# Editing a minibinder against a Streptomyces SH3 domain-containing protein

The target is an SH3 domain-containing protein from an unclassified Streptomyces.

Target sequence: MLTLTNLSRLAAGSALIAGTLVLGSPAAHAAGCSGGSSGMNCGNYAPTALLNHPCTEPSATCGNRITQVDTLRSTYSWFKCYVRGEKHSGGNNVWYYTNGDDHGAYGYIPASRVFTSVDPAPGLPYC

Starting binder: QYSPEFLRAAYEKVKKSGNKEIAKELMELIKKNDGGKIPPTPEQMKIVEKLIRRMAEDKDAHF

Computed backbone of the complex, before any changes:
Amino acid sequence: MLTLTNLSRLAAGSALIAGTLVLGSPAAHAAGCSGGSSGMNCGNYAPTALLNHPCTEPSATCGNRITQVDTLRSTYSWFKCYVRGEKHSGGNNVWYYTNGDDHGAYGYIPASRVFTSVDPAPGLPYC
Amino acid sequence: QYSPEFLRAAYEKVKKSGNKEIAKELMELIKKNDGGKIPPTPEQMKIVEKLIRRMAEDKDAHF
């Protein structure tokens, strides 16, 4: 018959049907991005490069060589924290730190490519 | 899963990057969804995914 392991998994999944309660929570849907001190899930450009420094141009304050360390390929990703770097085309200096989809390497993406409503994202820690 | 807030945030980011064609297409979806008050349908989500991938394809969105 059904094992305790199967019942535990079904009960845990069913009891944690956040989708039902979340679907009834207009504020969660209105926020766009979700998360806080443990990181943020948010939409992003894809594919897009993750850079080794939070800048696109070498400089004394950022780095001598700017290279792509990985790629985001999902249009919805998890972002660990933020830093301030080079001012990018989005008109601010906020860059997000996340791991890529090819190698799991961590790198920087300008906020102009992350679909946050406010930069830096409220509640997301500084790296 | 995209929310109404996601479409507006994506629109603002794409518009600032200078990608006027894709920004216009995103705004058309926003208008069809009661100014962005209604979440996109699964069919509209497929359109949004293609738009997101299209704007990354040409590197016309500057860092």

All structures and binding effects here are computed, not measured.

## The N-terminal loop and the helical face

Trial 1 makes the binder edits Y2F/R53M. Y2, in the N-terminal loop, has no steady target contact, while R53, in helix 3, hydrogen-bonds to the backbone of target R73. Predicted target engagement is reduced relative to the starting design, which remains the running best. The variant cannot be placed confidently on the target. Methionine cannot replace arginine's hydrogen bond, but either edit could be responsible.

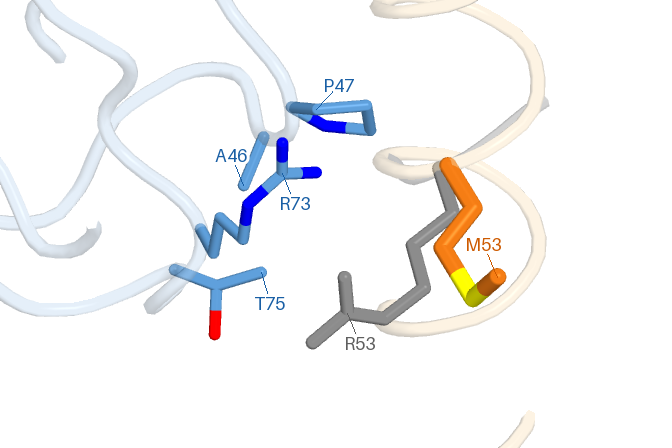
R53M overlaid on the earlier pose, with the old side chain gray, the new one orange and target A46, P47, R73 and T75 blue. These views use one predicted model apiece and draw its polar contacts as dashes; only those that persist from model to model count as bonds in the text.

Trial 2 examines E5L/K13G. Binder E5 rests against target A31 and G32. K13, in helix 1, hydrogen-bonds to the backbones of target A111, V114 and T116 and forms a salt bridge with D119. Predicted binding is diminished, and no reliable pose emerges. Glycine removes the lysine's amine and may loosen the helix, though E5L could also contribute.

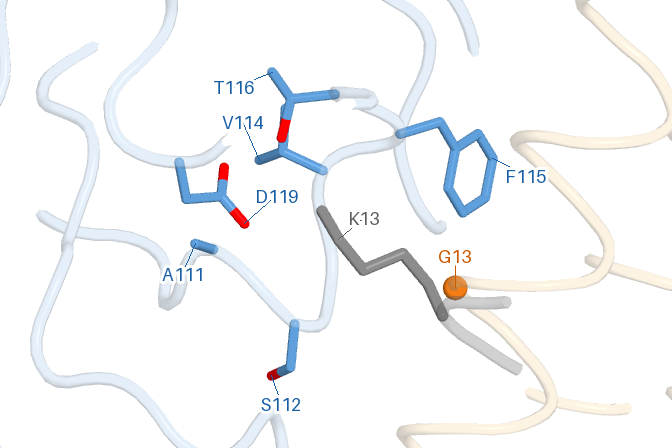
K13G overlaid on the earlier pose, near target A111, V114, T116 and D119.

Trial 3 introduces A10I/V14A in helix 1, where A10 sits against target F115 and V14 grazes target Y45. The pair seems to diminish modelled affinity. The binder's placement becomes uncertain. Isoleucine may crowd F115, or alanine may leave a gap near Y45; the two effects are not separated.

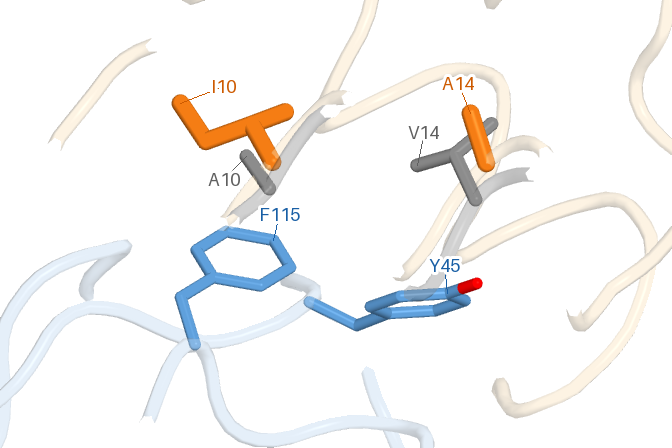
A10I/V14A overlaid on the earlier pose, beside target Y45 and F115.

Trial 4 tests S3H, at a loop serine that only brushes target G32. With this edit, the modelled complex seems more tightly bound, and S3H is carried forward. H3 lies against target G32 and S34, suggesting that its ring reaches a loop surface that serine is too short to cover.

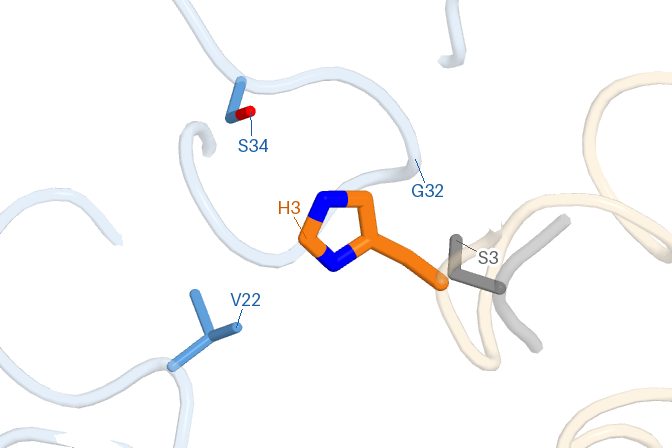
S3H near target V22, G32 and S34, with the old binder overlaid on the new pose.

Trial 5 makes Y2N. In the new running best, binder Y2 leans on target Y76. Predicted engagement is greatly reduced, and tyrosine stays. No dependable pose is found. The small, polar asparagine probably cannot reproduce the contact between the aromatic side chains.

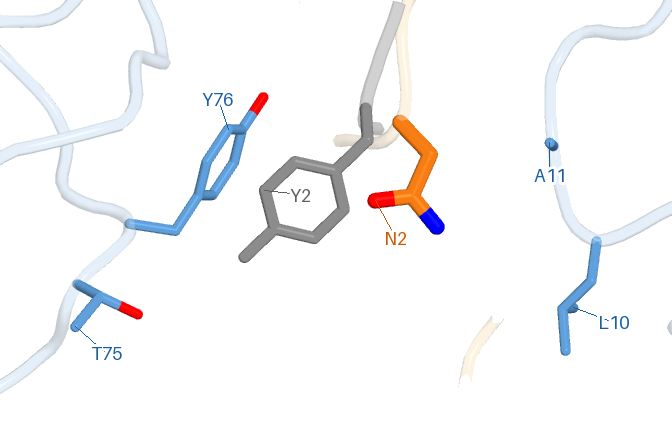
Y2N overlaid on the earlier pose, near target L10, A11, T75 and Y76.

Trial 6 examines E49R in helix 3, where the glutamate makes only glancing contact with target T75. Computed binding is sharply diminished, so the edit is dropped. The variant has no well-defined placement. Charge reversal may matter, but such a light contact does not explain so large a loss.

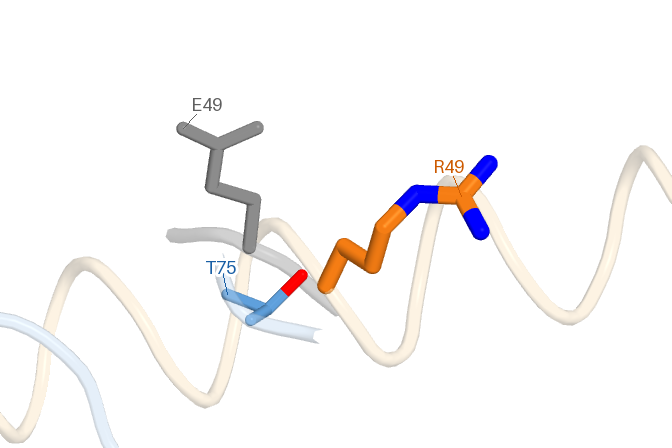
E49R beside target T75.

Trial 7 introduces K13E, replacing the lysine that bonds to the target backbone at A111, V114 and T116 and pairs with target D119. The edit seems to weaken predicted affinity severely, and K13 stays. The pose is again unresolved. Glutamate cannot donate hydrogen bonds to backbone carbonyls and probably repels D119, so this site appears to favor a positive donor.

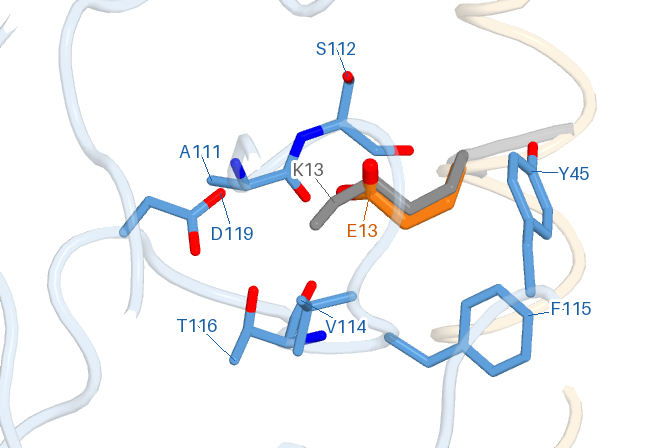
K13E overlaid on the earlier pose, among target A111, V114, F115, T116 and D119.

## The C-terminal residue and the helix edges

Trial 8 tests K16T/F63W. K16, in helix 1, touches target G90 and hydrogen-bonds to its backbone. The binder's terminal F63 nestles among target A49, L51, T56, W95, P110 and R113. With both edits, the modelled complex seems far more tightly bound, and they join S3H in the running best.

T16 makes no lasting contact. W63 keeps most of the phenylalanine's neighbors and adds a backbone-to-backbone hydrogen bond with target S89. Elsewhere, the backbone of binder H3 bonds to target Y76, while binder K13 gains contact with target Y45 and loses a hydrogen bond to target T116. The larger indole plausibly fills the mostly nonpolar pocket better, but neither edit is tested alone.

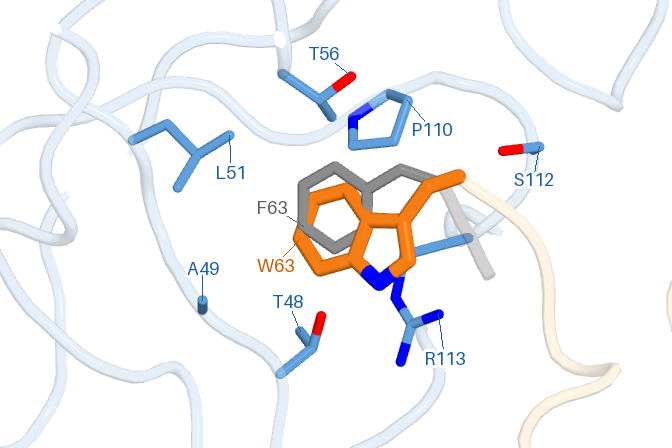
F63W among target T48, A49, L51, T56, P110, S112 and R113.

Trial 9 makes E49N/W63I. Binder E49 now hydrogen-bonds to target T75, and W63 occupies the pocket around target L51 and P110. Predicted engagement falls far below that of the running best, which is retained. No convincing pose remains. Isoleucine lacks the indole's broad face, and the shorter asparagine may miss T75; either could account for the loss.

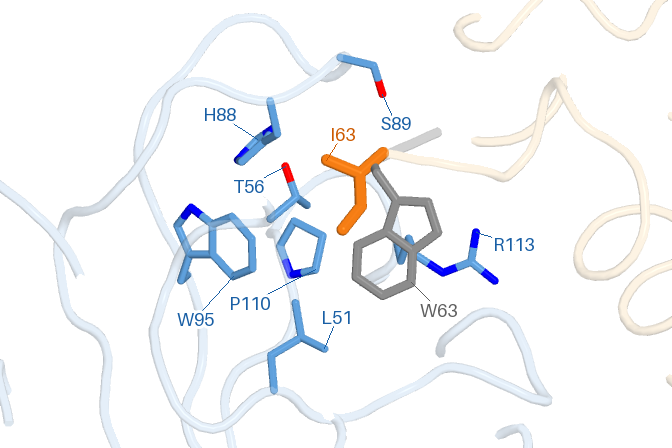
W63I among target L51, T56, H88, S89, W95, P110 and R113.

## The terminal loops and the target patch around T75 and Y76

Trial 10 examines Y2H. Binder Y2 now hydrogen-bonds to target T75 as well as touching Y76. Predicted binding is diminished, and the edit is discarded. H2 still meets Y76 but lacks the hydrogen bond, and binder H3 loses target G32, C33 and S34. Tyrosine may therefore help hold its neighbor in position.

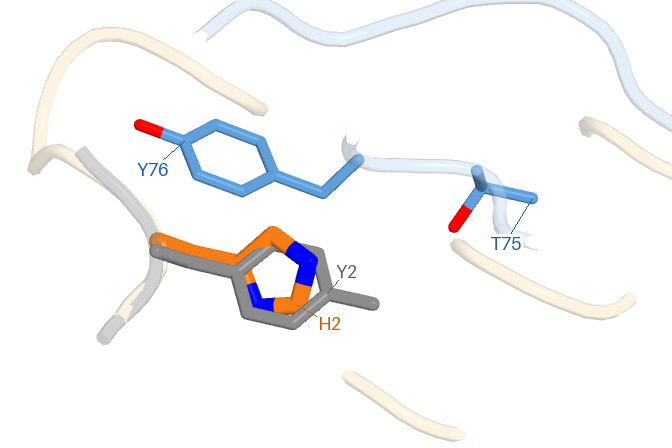
Y2H beside target T75 and Y76.

Trial 11 introduces H3T. The histidine contacts target G32, C33, S34 and Y76, hydrogen-bonding to the C33 backbone and, through its own backbone, to Y76. The edit seems to cut modelled affinity steeply, so H3 stays. T3 finds no stable partner, and binder Y2 leaves Y76, although binder Q1 gains contact there. Threonine is probably too short to bridge these parts of the target.

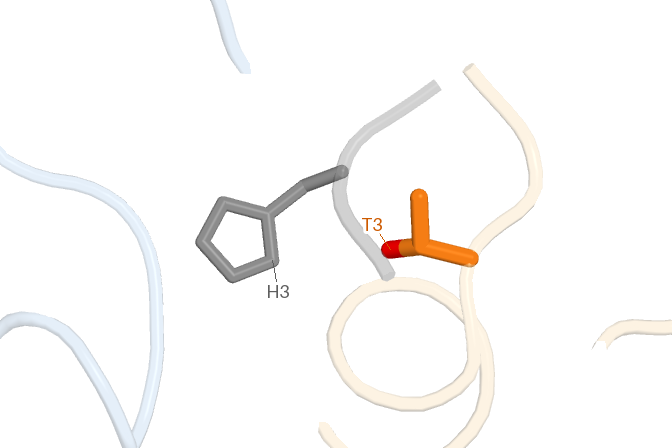
H3T, with the old binder overlaid on the new pose and no target residue close enough to draw.

Trial 12 tests Y2Q/H62L. Binder Y2 engages target T75 and Y76, while the backbone of H62, in the C-terminal loop, bonds to target S112. With this pair, the computed complex seems more loosely bound, and neither edit is kept. L62 retains the S112 bond, adds a backbone bond to target S89 and touches target Y45. However, Q2 has no steady contact, and binder H3 stops packing against target C33 and S34. The N-terminal losses may outweigh any benefit from leucine.

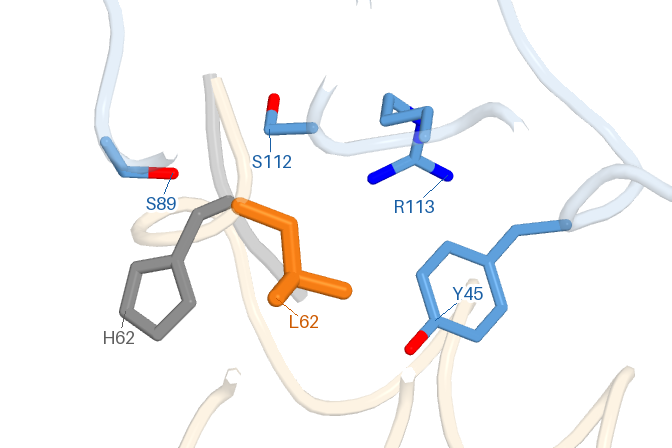
H62L near target Y45, S89, S112 and R113.

Trial 13 makes R53V in helix 3. The arginine bonds to the backbone of target R73 and lies along T75. Predicted engagement is much reduced, leaving the running best unchanged. V53 touches target P47 instead, while binder Y2 loses target Y76 and binder H3 loses packing against target G32 and C33. Arginine's long reach to the backbone may help orient the whole binder.

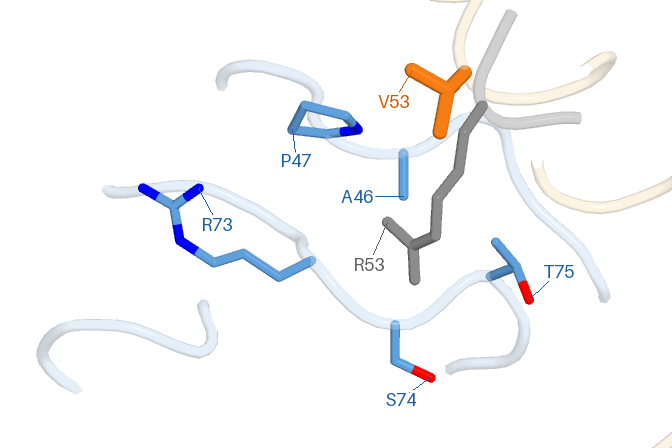
R53V near target A46, P47, R73, S74 and T75.

Trial 14 examines Y2F alone, removing only the hydroxyl from the tyrosine that engages target T75 and Y76. Modelled binding is greatly diminished, and Y2 is kept. F2 holds no steady contact, and binder H3 slips off target G32, C33 and S34, even as binder K13 regains bonds to target T116 and D119. A ring alone appears insufficient: the hydroxyl probably secures the loop through T75.

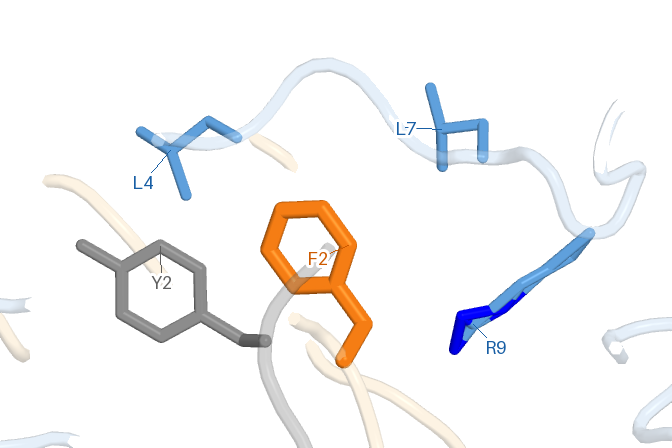
Y2F near target L4, L7 and R9, with the old binder overlaid on the new pose.

## The end of helix 3 and the N-terminus

Trial 15 introduces A56G in helix 3, where the alanine presses against target Y45, A46 and P47. The edit seems to enhance predicted affinity and enters the running best. G56 gives up that packing, and its backbone hydrogen-bonds to target R113. Although glycine usually costs helix stability, losing the methyl group may let the backbone approach the target more closely.

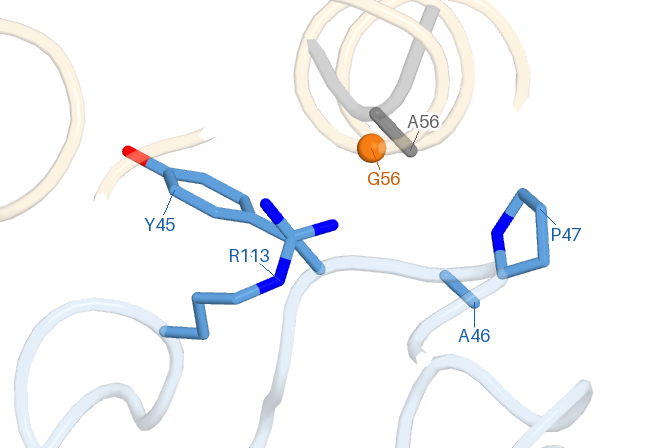
A56G beside target Y45, A46, P47 and R113.

Trial 16 tests Q1M/G56L. Binder Q1 just skims target Y76, and G56 has its backbone bond to target R113. With these edits, the modelled complex seems far more loosely bound, and both are dropped. The variant cannot be positioned reliably. Leucine probably crowds the target around Y45 to P47, consistent with glycine outperforming alanine, though Q1M may share the blame.

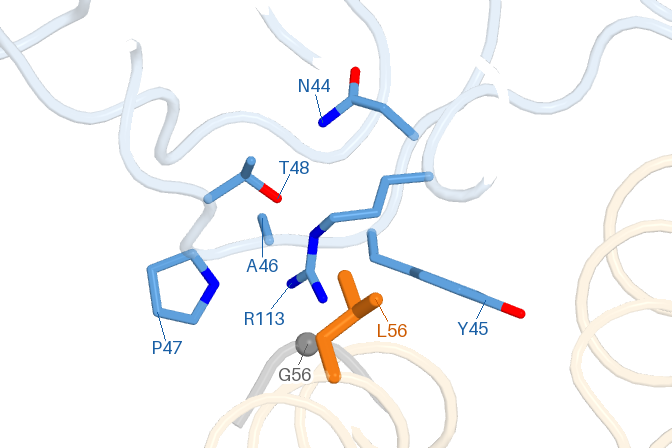
G56L overlaid on the earlier pose, near target Y45, A46, P47 and R113.

## The whole interface

The overall best design carries S3H/K16T/A56G/F63W. It is predicted to bind far better than the starting design, with a confidently modelled interface.

Final binder: QYHPEFLRAAYEKVKTSGNKEIAKELMELIKKNDGGKIPPTPEQMKIVEKLIRRMGEDKDAHW

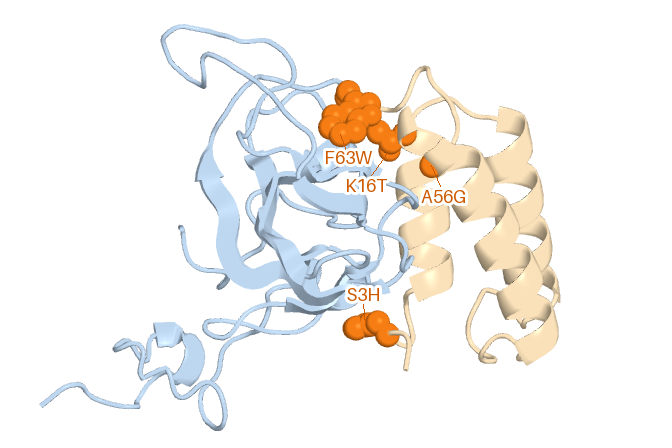
The final complex, with the target pale blue, the binder pale orange and the side chains that differ from the start as orange spheres.

The predictions favor a binder that holds this target with both terminal loops and with helices 1 and 3. At the N-terminus, they favor tyrosine at position 2, against target Y76, and histidine at position 3, reaching target G32 to S34. At the C-terminus, they favor a large aromatic at position 63 for the pocket around target L51, W95 and P110, although tryptophan's gain is seen only alongside K16T.

On the helices, the preferred residues are a positive K13 for the target backbone at A111 and V114, an acidic E49 beside target T75, a long donor in R53 for the backbone of target R73, and glycine at position 56. Binder F6, A10 and I52 provide nonpolar cover for target F115, though none is edited in isolation.

The predictions argue against reversing the charge at binder positions 13 or 49, removing the Y2 hydroxyl, or shortening H3 or R53. Less certainly, since the evidence comes from paired edits, they disfavor bulk at positions 10 and 56 and a smaller aliphatic side chain at position 63.